# Mutating a minibinder against a bacterial BolA family transcriptional regulator

Target, a bacterial BolA family transcriptional regulator: MSLENKIIQQLQQFSPIHLRVDNESDMHAGPPNRETHFRVEMVAEAFQGLSRVGRHQLIYGLFGDDFQAGLHALSLHLYAPDEWQGHAPQSPQCAGNH

Starting minibinder: RKKVSLKLKKKFLRVLKKFHPYFEEDFSEESDFIEEMLQEVLKKGLSNEDFLNFLETFFFFFRNYAPDPYFNPPTKELKELLKEARSQ

The two are predicted to dock like this:
């Protein structure tokens, strides 16, 4: 199973409303078979009420073994359903909620 | 519950502050992430367990921006900091 498909399969456990996984390894000159850099865009109920750091903790926690086995980078763009209108939100209202 | 040492806290704060200006103008989401992490690490009574979780999260976040993960000095610094934190 490719690493891309493994990432998609693992994230399906959250029943995401929106999920996009892009292999960005080809942004560099090199072998065409690299699976080292991915970008994730995801909308899920599980992110409701979580901070930016909390959402990253939740997702990165799934891939610890993969980071040791060749995954170099996983760029995360994670939104709660109320932050998503078919595109990335421009400014979260909770930015000053500290 | 064992509290993280001031020495480890200061080391991680130094790392966070080193990279925060890189993101201030063109990468507002990343800047906000680092600011939130700074606030969490500065909390009084931070446990070793919570500190290690924040450090591991930043380690994976940082790798998105490192130009060369094998030779980037901040990557080595973070790995050494992780090892030290885990020994607490």
């Amino acid at each position: 199973m490719s690493l891309e498909n493994k990432i998609i399969q693992q994230l399906q456990q959250f029943s995401p409303i929106h999920l996009r996984v892009d292999n960005e390894s080809d942004m560099h000159a090199g072998p065409p078979n690299r699976e080292t850099h991915f970008r994730v865009e995801m909308v899920a109920e599980a992110f409701q009420g979580l901070s930016r750091v909390g959402r990253h903790q939740l997702i990165y926690g799934l891939f610890g073994d993969d980071f040791q086995a060749g995954l170099h980078a996983l760029s995360l763009h994670l939104y709660a359903p109320d932050e998503w209108q078919g595109h990335a939100p421009q400014s979260p209202q909770c930015a000053g909620n500290h | 519950r064992k509290k993280v040492s001031l020495k480890l806290k200061k080391k991680f704060l130094r790392v966070l502050k080193k990279f925060h200006p890189y993101f201030e103008e063109d990468f507002s989401e990343e800047s906000d992430f680092i600011e939130e992490m700074l606030q969490e690490v500065l909390k009084k009574g931070l446990s070793n367990e919570d500190f290690l979780n924040f450090l591991e999260t930043f380690f994976f976040f940082f790798r998105n921006y490192a130009p060369d993960p094998y030779f980037n000095p901040p990557t080595k610094e973070l790995k050494e900091l992780l090892k030290e934190a885990r020994s607490q």

All structures here are predictions, and every binding outcome is computed from their interfaces, not measured.

1. The starting design is the first parent. F61V shrinks a residue in the binder's third helix that only grazes target His56 and Tyr60. Computed binding goes down sharply, and the mutant cannot be placed reliably on the target. Such light contacts do not explain the loss, though the ring may support the binder's own fold.

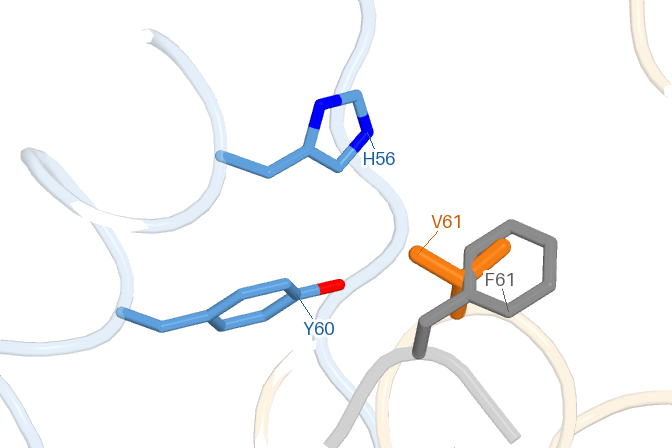
F61V beside target His56 and Tyr60, with the old side chain in gray, the new one in orange and target residues in blue. Dashes in these pictures mark polar contacts in a single prediction; the text counts only contacts that most of the models share.

2. N53M and F60R both alter helix 3, where Asn53 brushes target Gln57 and Phe60 lies against target Tyr60 and Phe67. The predicted effect is neutral, and the parent stays. Met53 and Arg60 make much the same contacts as before, suggesting that arginine's long side chain can stand in for the ring.

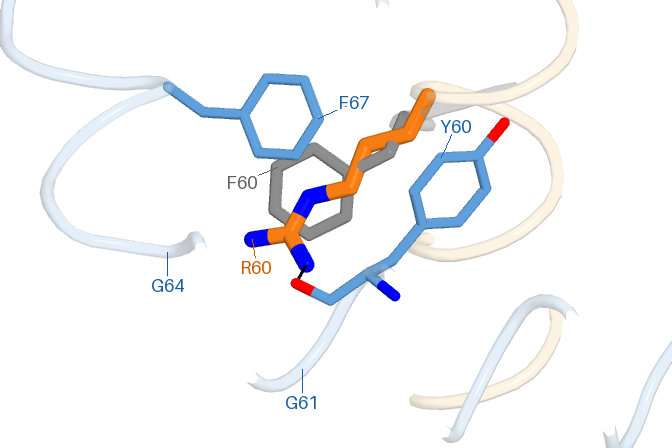
F60R with target Tyr60, Gly61, Gly64 and Phe67.

3. F60M replaces the same ring, which rests on target Tyr60 and Phe67, with methionine. Computed binding is essentially unchanged, so the mutation is not kept. Met60 retains both partners, and binder Glu29 gains a hydrogen bond to target His77. This patch apparently does not require an aromatic partner.

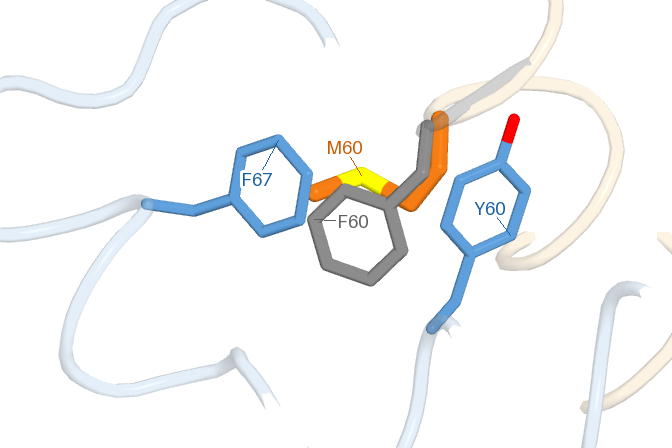
F60M next to target Tyr60 and Phe67.

4. F54V and N64H are combined in helix 3. Phe54 contacts target Val53, while Asn64 hydrogen-bonds to target Tyr60 and to the strand backbone at target Leu74 and Ser75. The pair is expected to hurt badly, and no dependable binding arrangement emerges. Valine may leave a gap, or histidine may fit the strand poorly, but the effects cannot be separated.

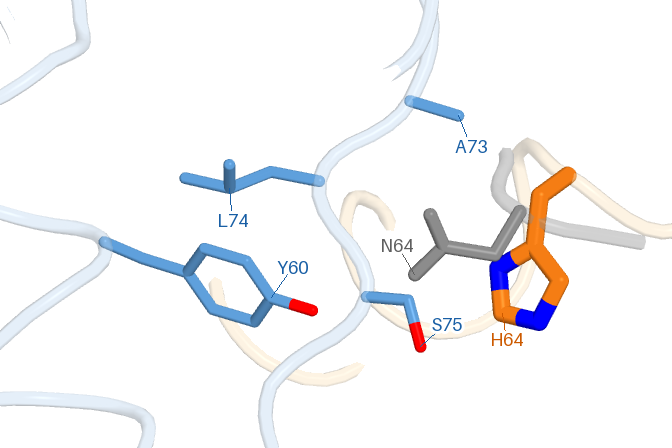
N64H with target Tyr60, Ala73, Leu74 and Ser75.

5. H20G removes a helix 1 side chain that has no consistent contact with the target. Computed binding holds about level, and the parent is retained. Gly20 also makes no lasting contact, which probably explains the tolerance, even though glycine tends to weaken helices.

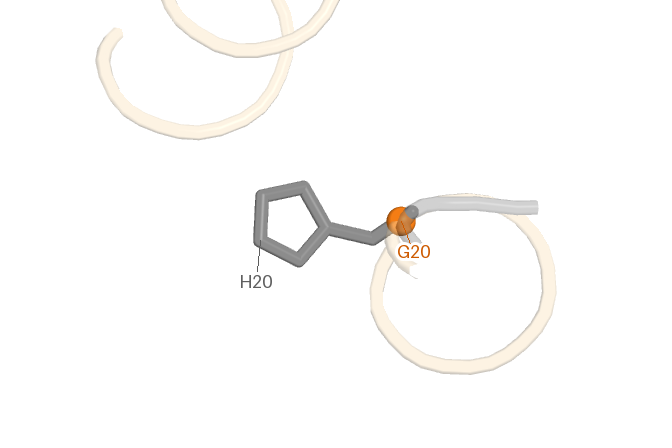
H20G, with no target residue near enough to be drawn.

6. F60R returns, this time with P67E. Phe60 sits against target Tyr60 and Phe67, whereas Pro67, in the loop after helix 3, has no regular partner. Computed binding goes up greatly, and this mutant becomes the parent. The binder shifts on the target, and Glu67 hydrogen-bonds to target His28, His37 and His72. Arg60 keeps the old packing and bonds to the backbone of target Tyr60, while binder Asn64 loses its bond to that tyrosine. A carboxylate suits histidines that donate hydrogen bonds, so the new loop contacts are a plausible explanation, although neither mutation is tested alone.

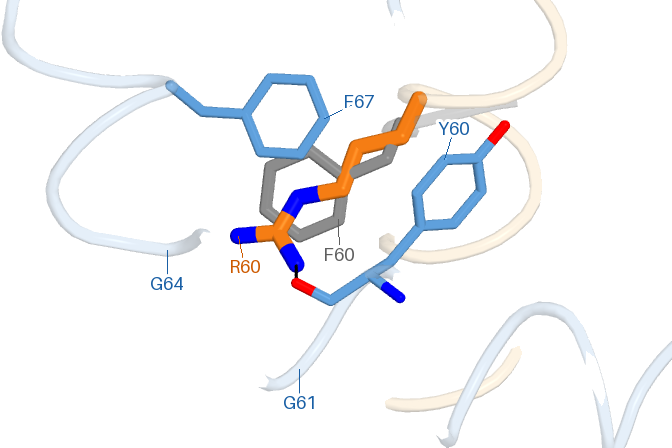
F60R shown against target Tyr60, Gly61, Gly64 and Phe67.

7. F33I and F61Y change two phenylalanines. Phe33, in helix 2, covers target Arg52, Val53 and His56, and Phe61 lightly touches target His56 and Tyr60. The predicted effect is strongly negative, with no trustworthy model of the complex. Isoleucine may cover the target helix less well, and the added hydroxyl of Tyr61 may be hard to accommodate.

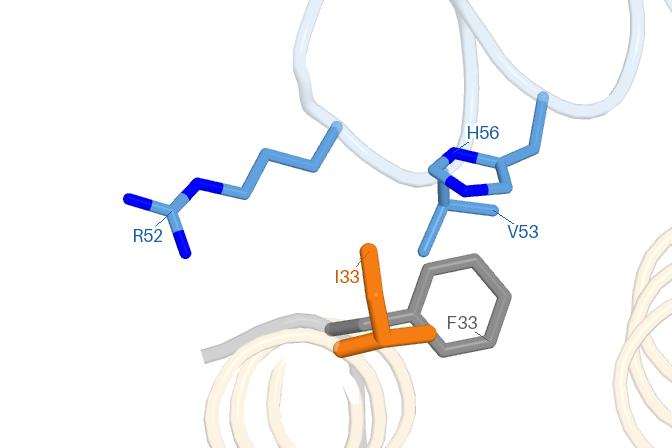
F33I with target Arg52, Val53 and His56.

8. T57Y enlarges a helix 3 residue nestled against target His56, Gln57 and Tyr60, and E67R reverses the charge facing target His28, His37 and His72. Together they are expected to hurt severely, and the binder's placement becomes uncertain. Tyrosine could crowd the target helix, while arginine cannot accept hydrogen bonds as glutamate does. Either could be responsible.

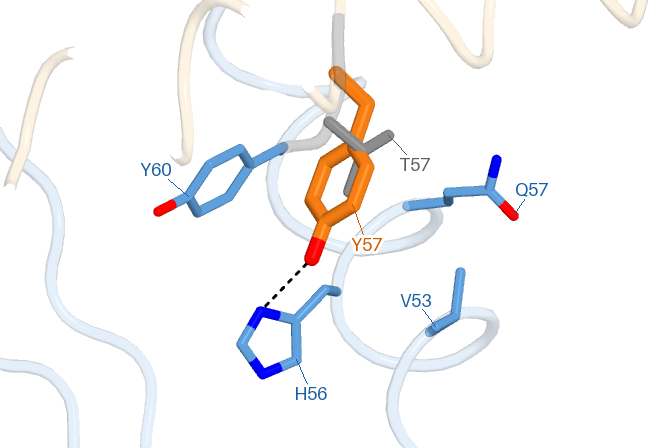
T57Y among target Val53, His56, Gln57 and Tyr60.

9. F54Q replaces a ring that now contacts target Val53 and Gln57, and E67S shortens the residue bonded to the target's histidine cluster. Computed binding goes down steeply. Gln54 hydrogen-bonds to target Gln57 but leaves Val53, and Ser67 merely grazes target His28. Binder Thr57 also bonds to target Gln57 while losing contact with His56. The new polar bonds seem a poor exchange for the lost packing and histidine contacts.

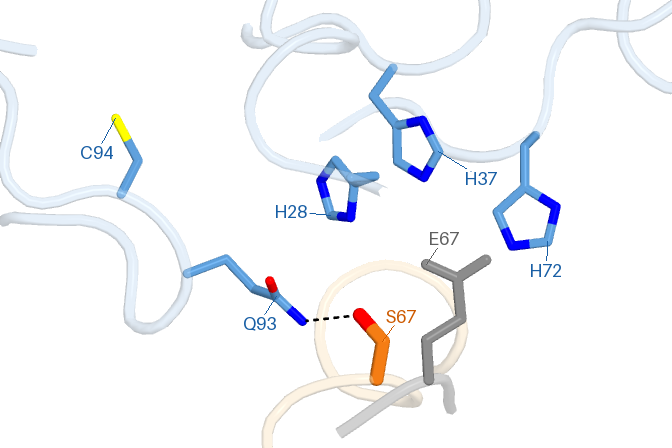
E67S near target His28, His37 and His72.

10. R63M alters a helix 3 residue that leans on target His72 and hydrogen-bonds to its side chain and backbone. The mutation is expected to help, and it joins F60R and P67E in the new parent. Met63 still lies against His72, without the hydrogen bonds. Target Tyr60 gains a bond from the backbone of binder Phe61 and loses the one from binder Arg60. Nonpolar contact appears sufficient at position 63, perhaps because it avoids the cost of partly burying a charge.

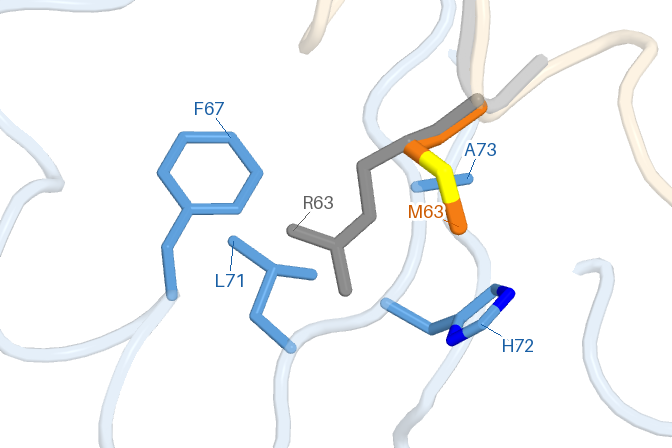
R63M with target Phe67, Leu71, His72 and Ala73.

11. N64P replaces the asparagine that rests on target Ser75 and bonds to the backbone of Leu74 and Ser75. Computed binding goes down. Pro64 touches target Ala73 and Ser75, and the backbone of binder Arg60 gains a bond to target Tyr60, but the bonds to the strand are gone. Proline has no side-chain amide to pair with that backbone, which is the likely cost.

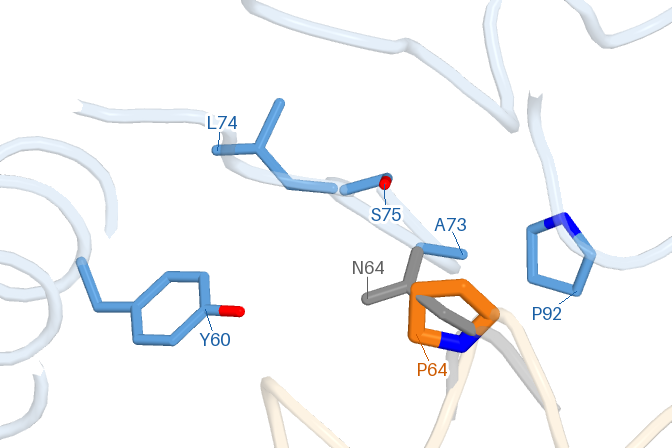
N64P beside target Tyr60, Ala73, Leu74 and Ser75.

12. F27H changes a loop residue lying on target Pro92, and R60P changes the partner of target Tyr60 and Phe67. For this mutant the predicted effect is very negative, and no clear binding geometry is found. Proline may distort helix 3, and the more polar histidine may suit Pro92 less well, but their shares are unknown.

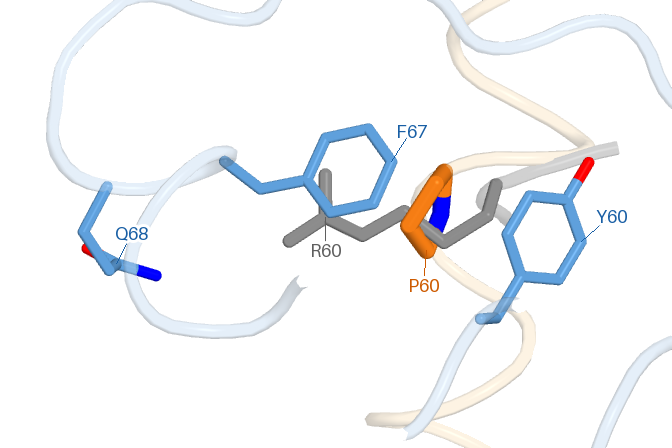
R60P with target Tyr60, Phe67 and Gln68.

13. T57G removes the side chain that meets target His56, Gln57 and Tyr60, while E67Q neutralizes the glutamate at the target's histidine cluster. Computed binding goes down a long way, leaving the complex too uncertain to assign contacts. Glycine could both empty a packing site and loosen the helix, and an amide could hold the histidines less well than a carboxylate.

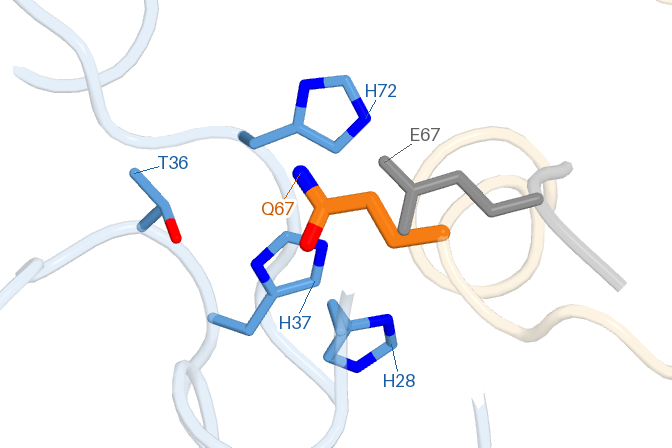
E67Q, with the mutant laid onto the parent's pose, near target His28, Thr36, His37 and His72.

14. F54E puts a charge in place of the ring on target Val53 and Gln57, and N64Y replaces the amide bonded to the backbone of target Leu74 and Ser75. These mutations are expected to hurt greatly. Glu54 bonds to target Gln57 but loses Val53, and binder Thr57 comes off target His56. Tyr64 bonds to target Glu24 and spreads over target His28, His37 and Ala73 to Ser75. This broader contact apparently cannot repay the lost backbone bonds and nonpolar packing.

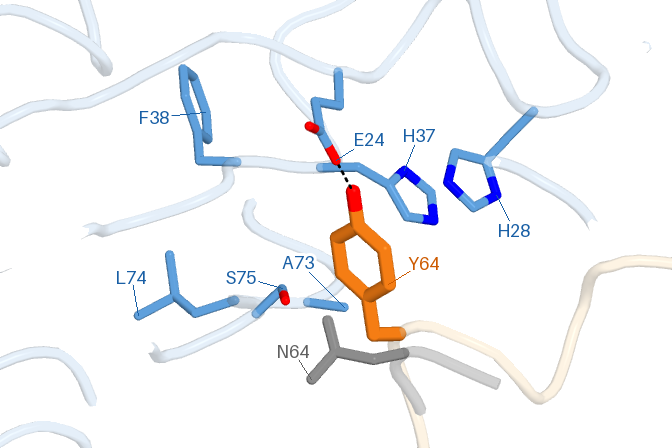
N64Y among target Glu24, His28, His37, Ala73, Leu74 and Ser75.

15. R60F restores the original residue against target Tyr60 and Phe67, and Y70L changes a loop residue resting on target His98. The predicted effect is large and negative. Phe60 keeps both partners, but Leu70 has no stable contact. The binder also loses hydrogen bonds from Glu29 to target His77 and from the Phe61 backbone to target Tyr60, along with Glu36's packing against target Arg52. Position 60 was tolerant earlier, which casts suspicion on Y70L, but the parent has since changed and neither mutation is isolated.

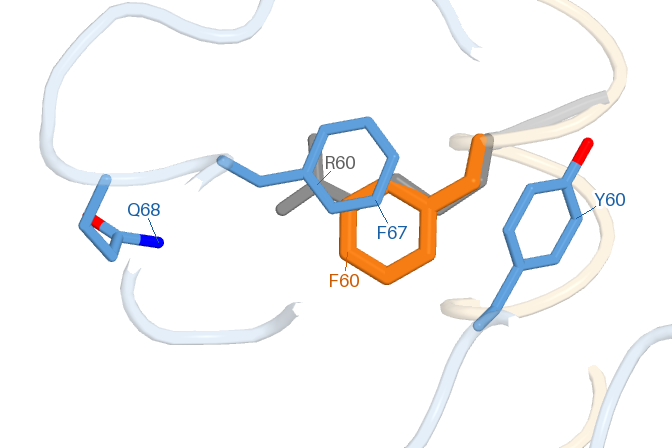
R60F next to target Tyr60, Phe67 and Gln68.

16. F27Y adds a hydroxyl to the ring on target Pro92, and F33E puts an acid in place of the ring on target Arg52, Val53 and His56. Computed binding goes down heavily, and the prediction settles on no reliable complex. Although glutamate could in principle pair with Arg52, it probably cannot replace a broad nonpolar face. Tyr27 may also contribute.

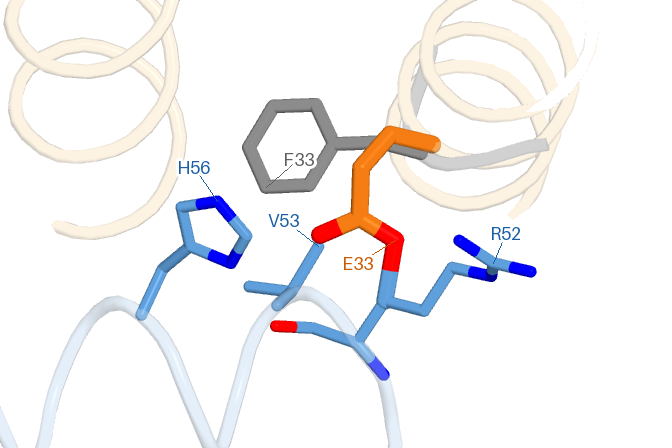
F33E with target Arg52, Val53 and His56.

17. F33I is now paired with E67D. Phe33 spans target Arg52, Val53 and His56, and Glu67 reaches target His28, His37 and His72. The combination is expected to hurt a great deal. Ile33 loses Val53, and Asp67 bonds only to His28. Bonds from binder Glu29 to target His77 and Tyr79 disappear, as does that from the binder's Phe61 backbone to target Tyr60. Both replacements keep their chemical class, so size and reach seem to matter.

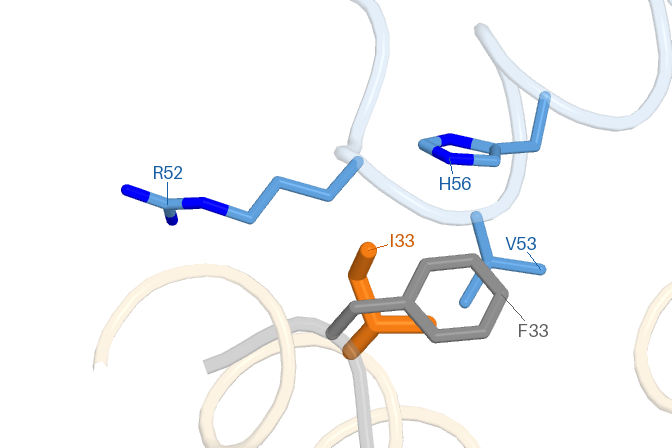
F33I facing target Arg52, Val53 and His56.

18. F33V alone trims the side chain covering target Arg52, Val53 and His56. Computed binding goes down sharply. Val33 reaches only Arg52, and binder Glu67 loses its bond to target His37. This single mutation isolates position 33 and suggests that the large ring helps seat the whole binder.

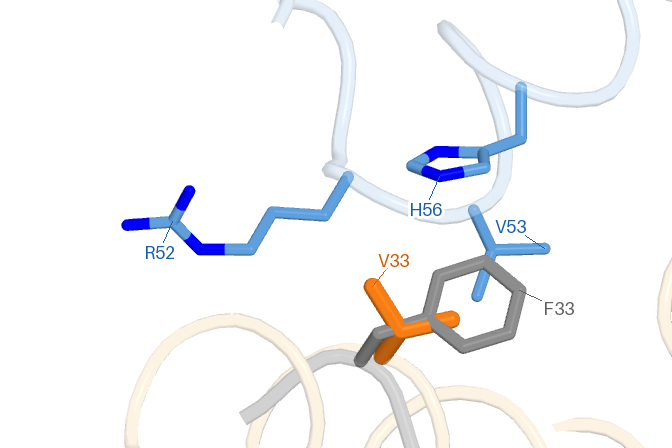
F33V beside target Arg52, Val53 and His56.

19. E36S and Y70N shorten two side chains. Glu36, in helix 2, hydrogen-bonds to target Ser51 and the backbone of Arg52 and Val53, while Tyr70 lies on target His98. The predicted effect is negative. Ser36 only skims its former partners, Asn70 has no persistent contact, and the binder's Phe61 backbone loses its bond to target Tyr60. Glutamate probably caps the start of the target helix, beyond serine's reach, though the missing ring may matter too.

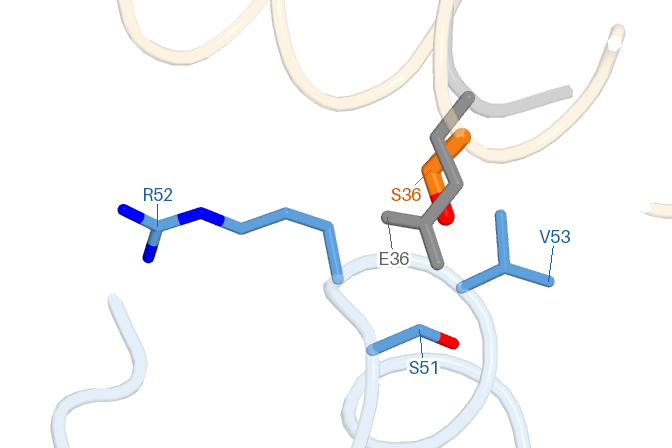
E36S with target Ser51, Arg52 and Val53.

The best design overall is mutant 10, which carries F60R, R63M and P67E and has far better computed binding than the starting design.

Final minibinder: RKKVSLKLKKKFLRVLKKFHPYFEEDFSEESDFIEEMLQEVLKKGLSNEDFLNFLETFFRFFMNYAEDPYFNPPTKELKELLKEARSQ

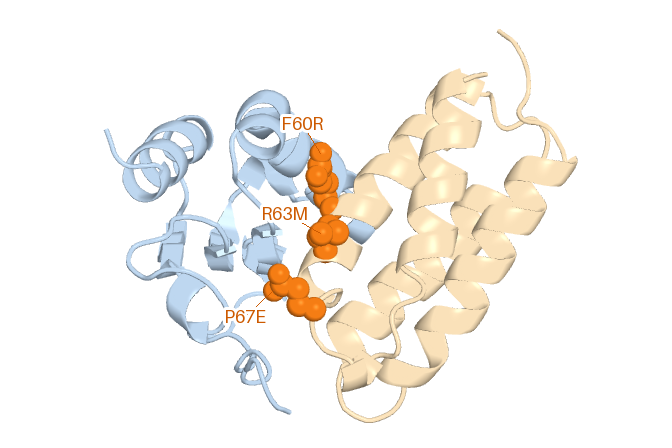
The whole final complex, with the target in pale blue, the binder in pale orange and the side chains changed by F60R, R63M and P67E as orange spheres.

The predictions favor a binder that covers the target helix from Arg52 to Tyr60 with well-fitted, largely nonpolar side chains. The clearest case is a large ring at binder position 33, accompanied by Met37, Phe54 and the compact Thr57. Binder Phe61 is also worth keeping despite its light contact. Binder position 60 accepts phenylalanine, methionine or arginine in the starting background, and position 63 favors methionine over arginine against target His72.

Around this patch, the predictions favor polar groups with suitable reach. Binder Glu67 meets target His28, His37 and His72, binder Asn64 pairs with the target strand's backbone, and binder Glu36 caps the target helix. In the final model, binder Asp32 also forms a salt bridge with target Arg52, and binder Glu29 bonds to target His77 and Tyr79. In the binder's loops, Phe27 rests on target Pro92, and Asp68 and Tyr70 on target His98.

The predictions argue against valine at binder position 33 or 61 and proline at 64. With less certainty, because the mutations come in pairs, they also disfavor shortening, neutralizing or reversing the charge of Glu67, making position 54 small or polar, greatly resizing Thr57, shortening Glu36, placing proline at 60 and removing the ring at 70.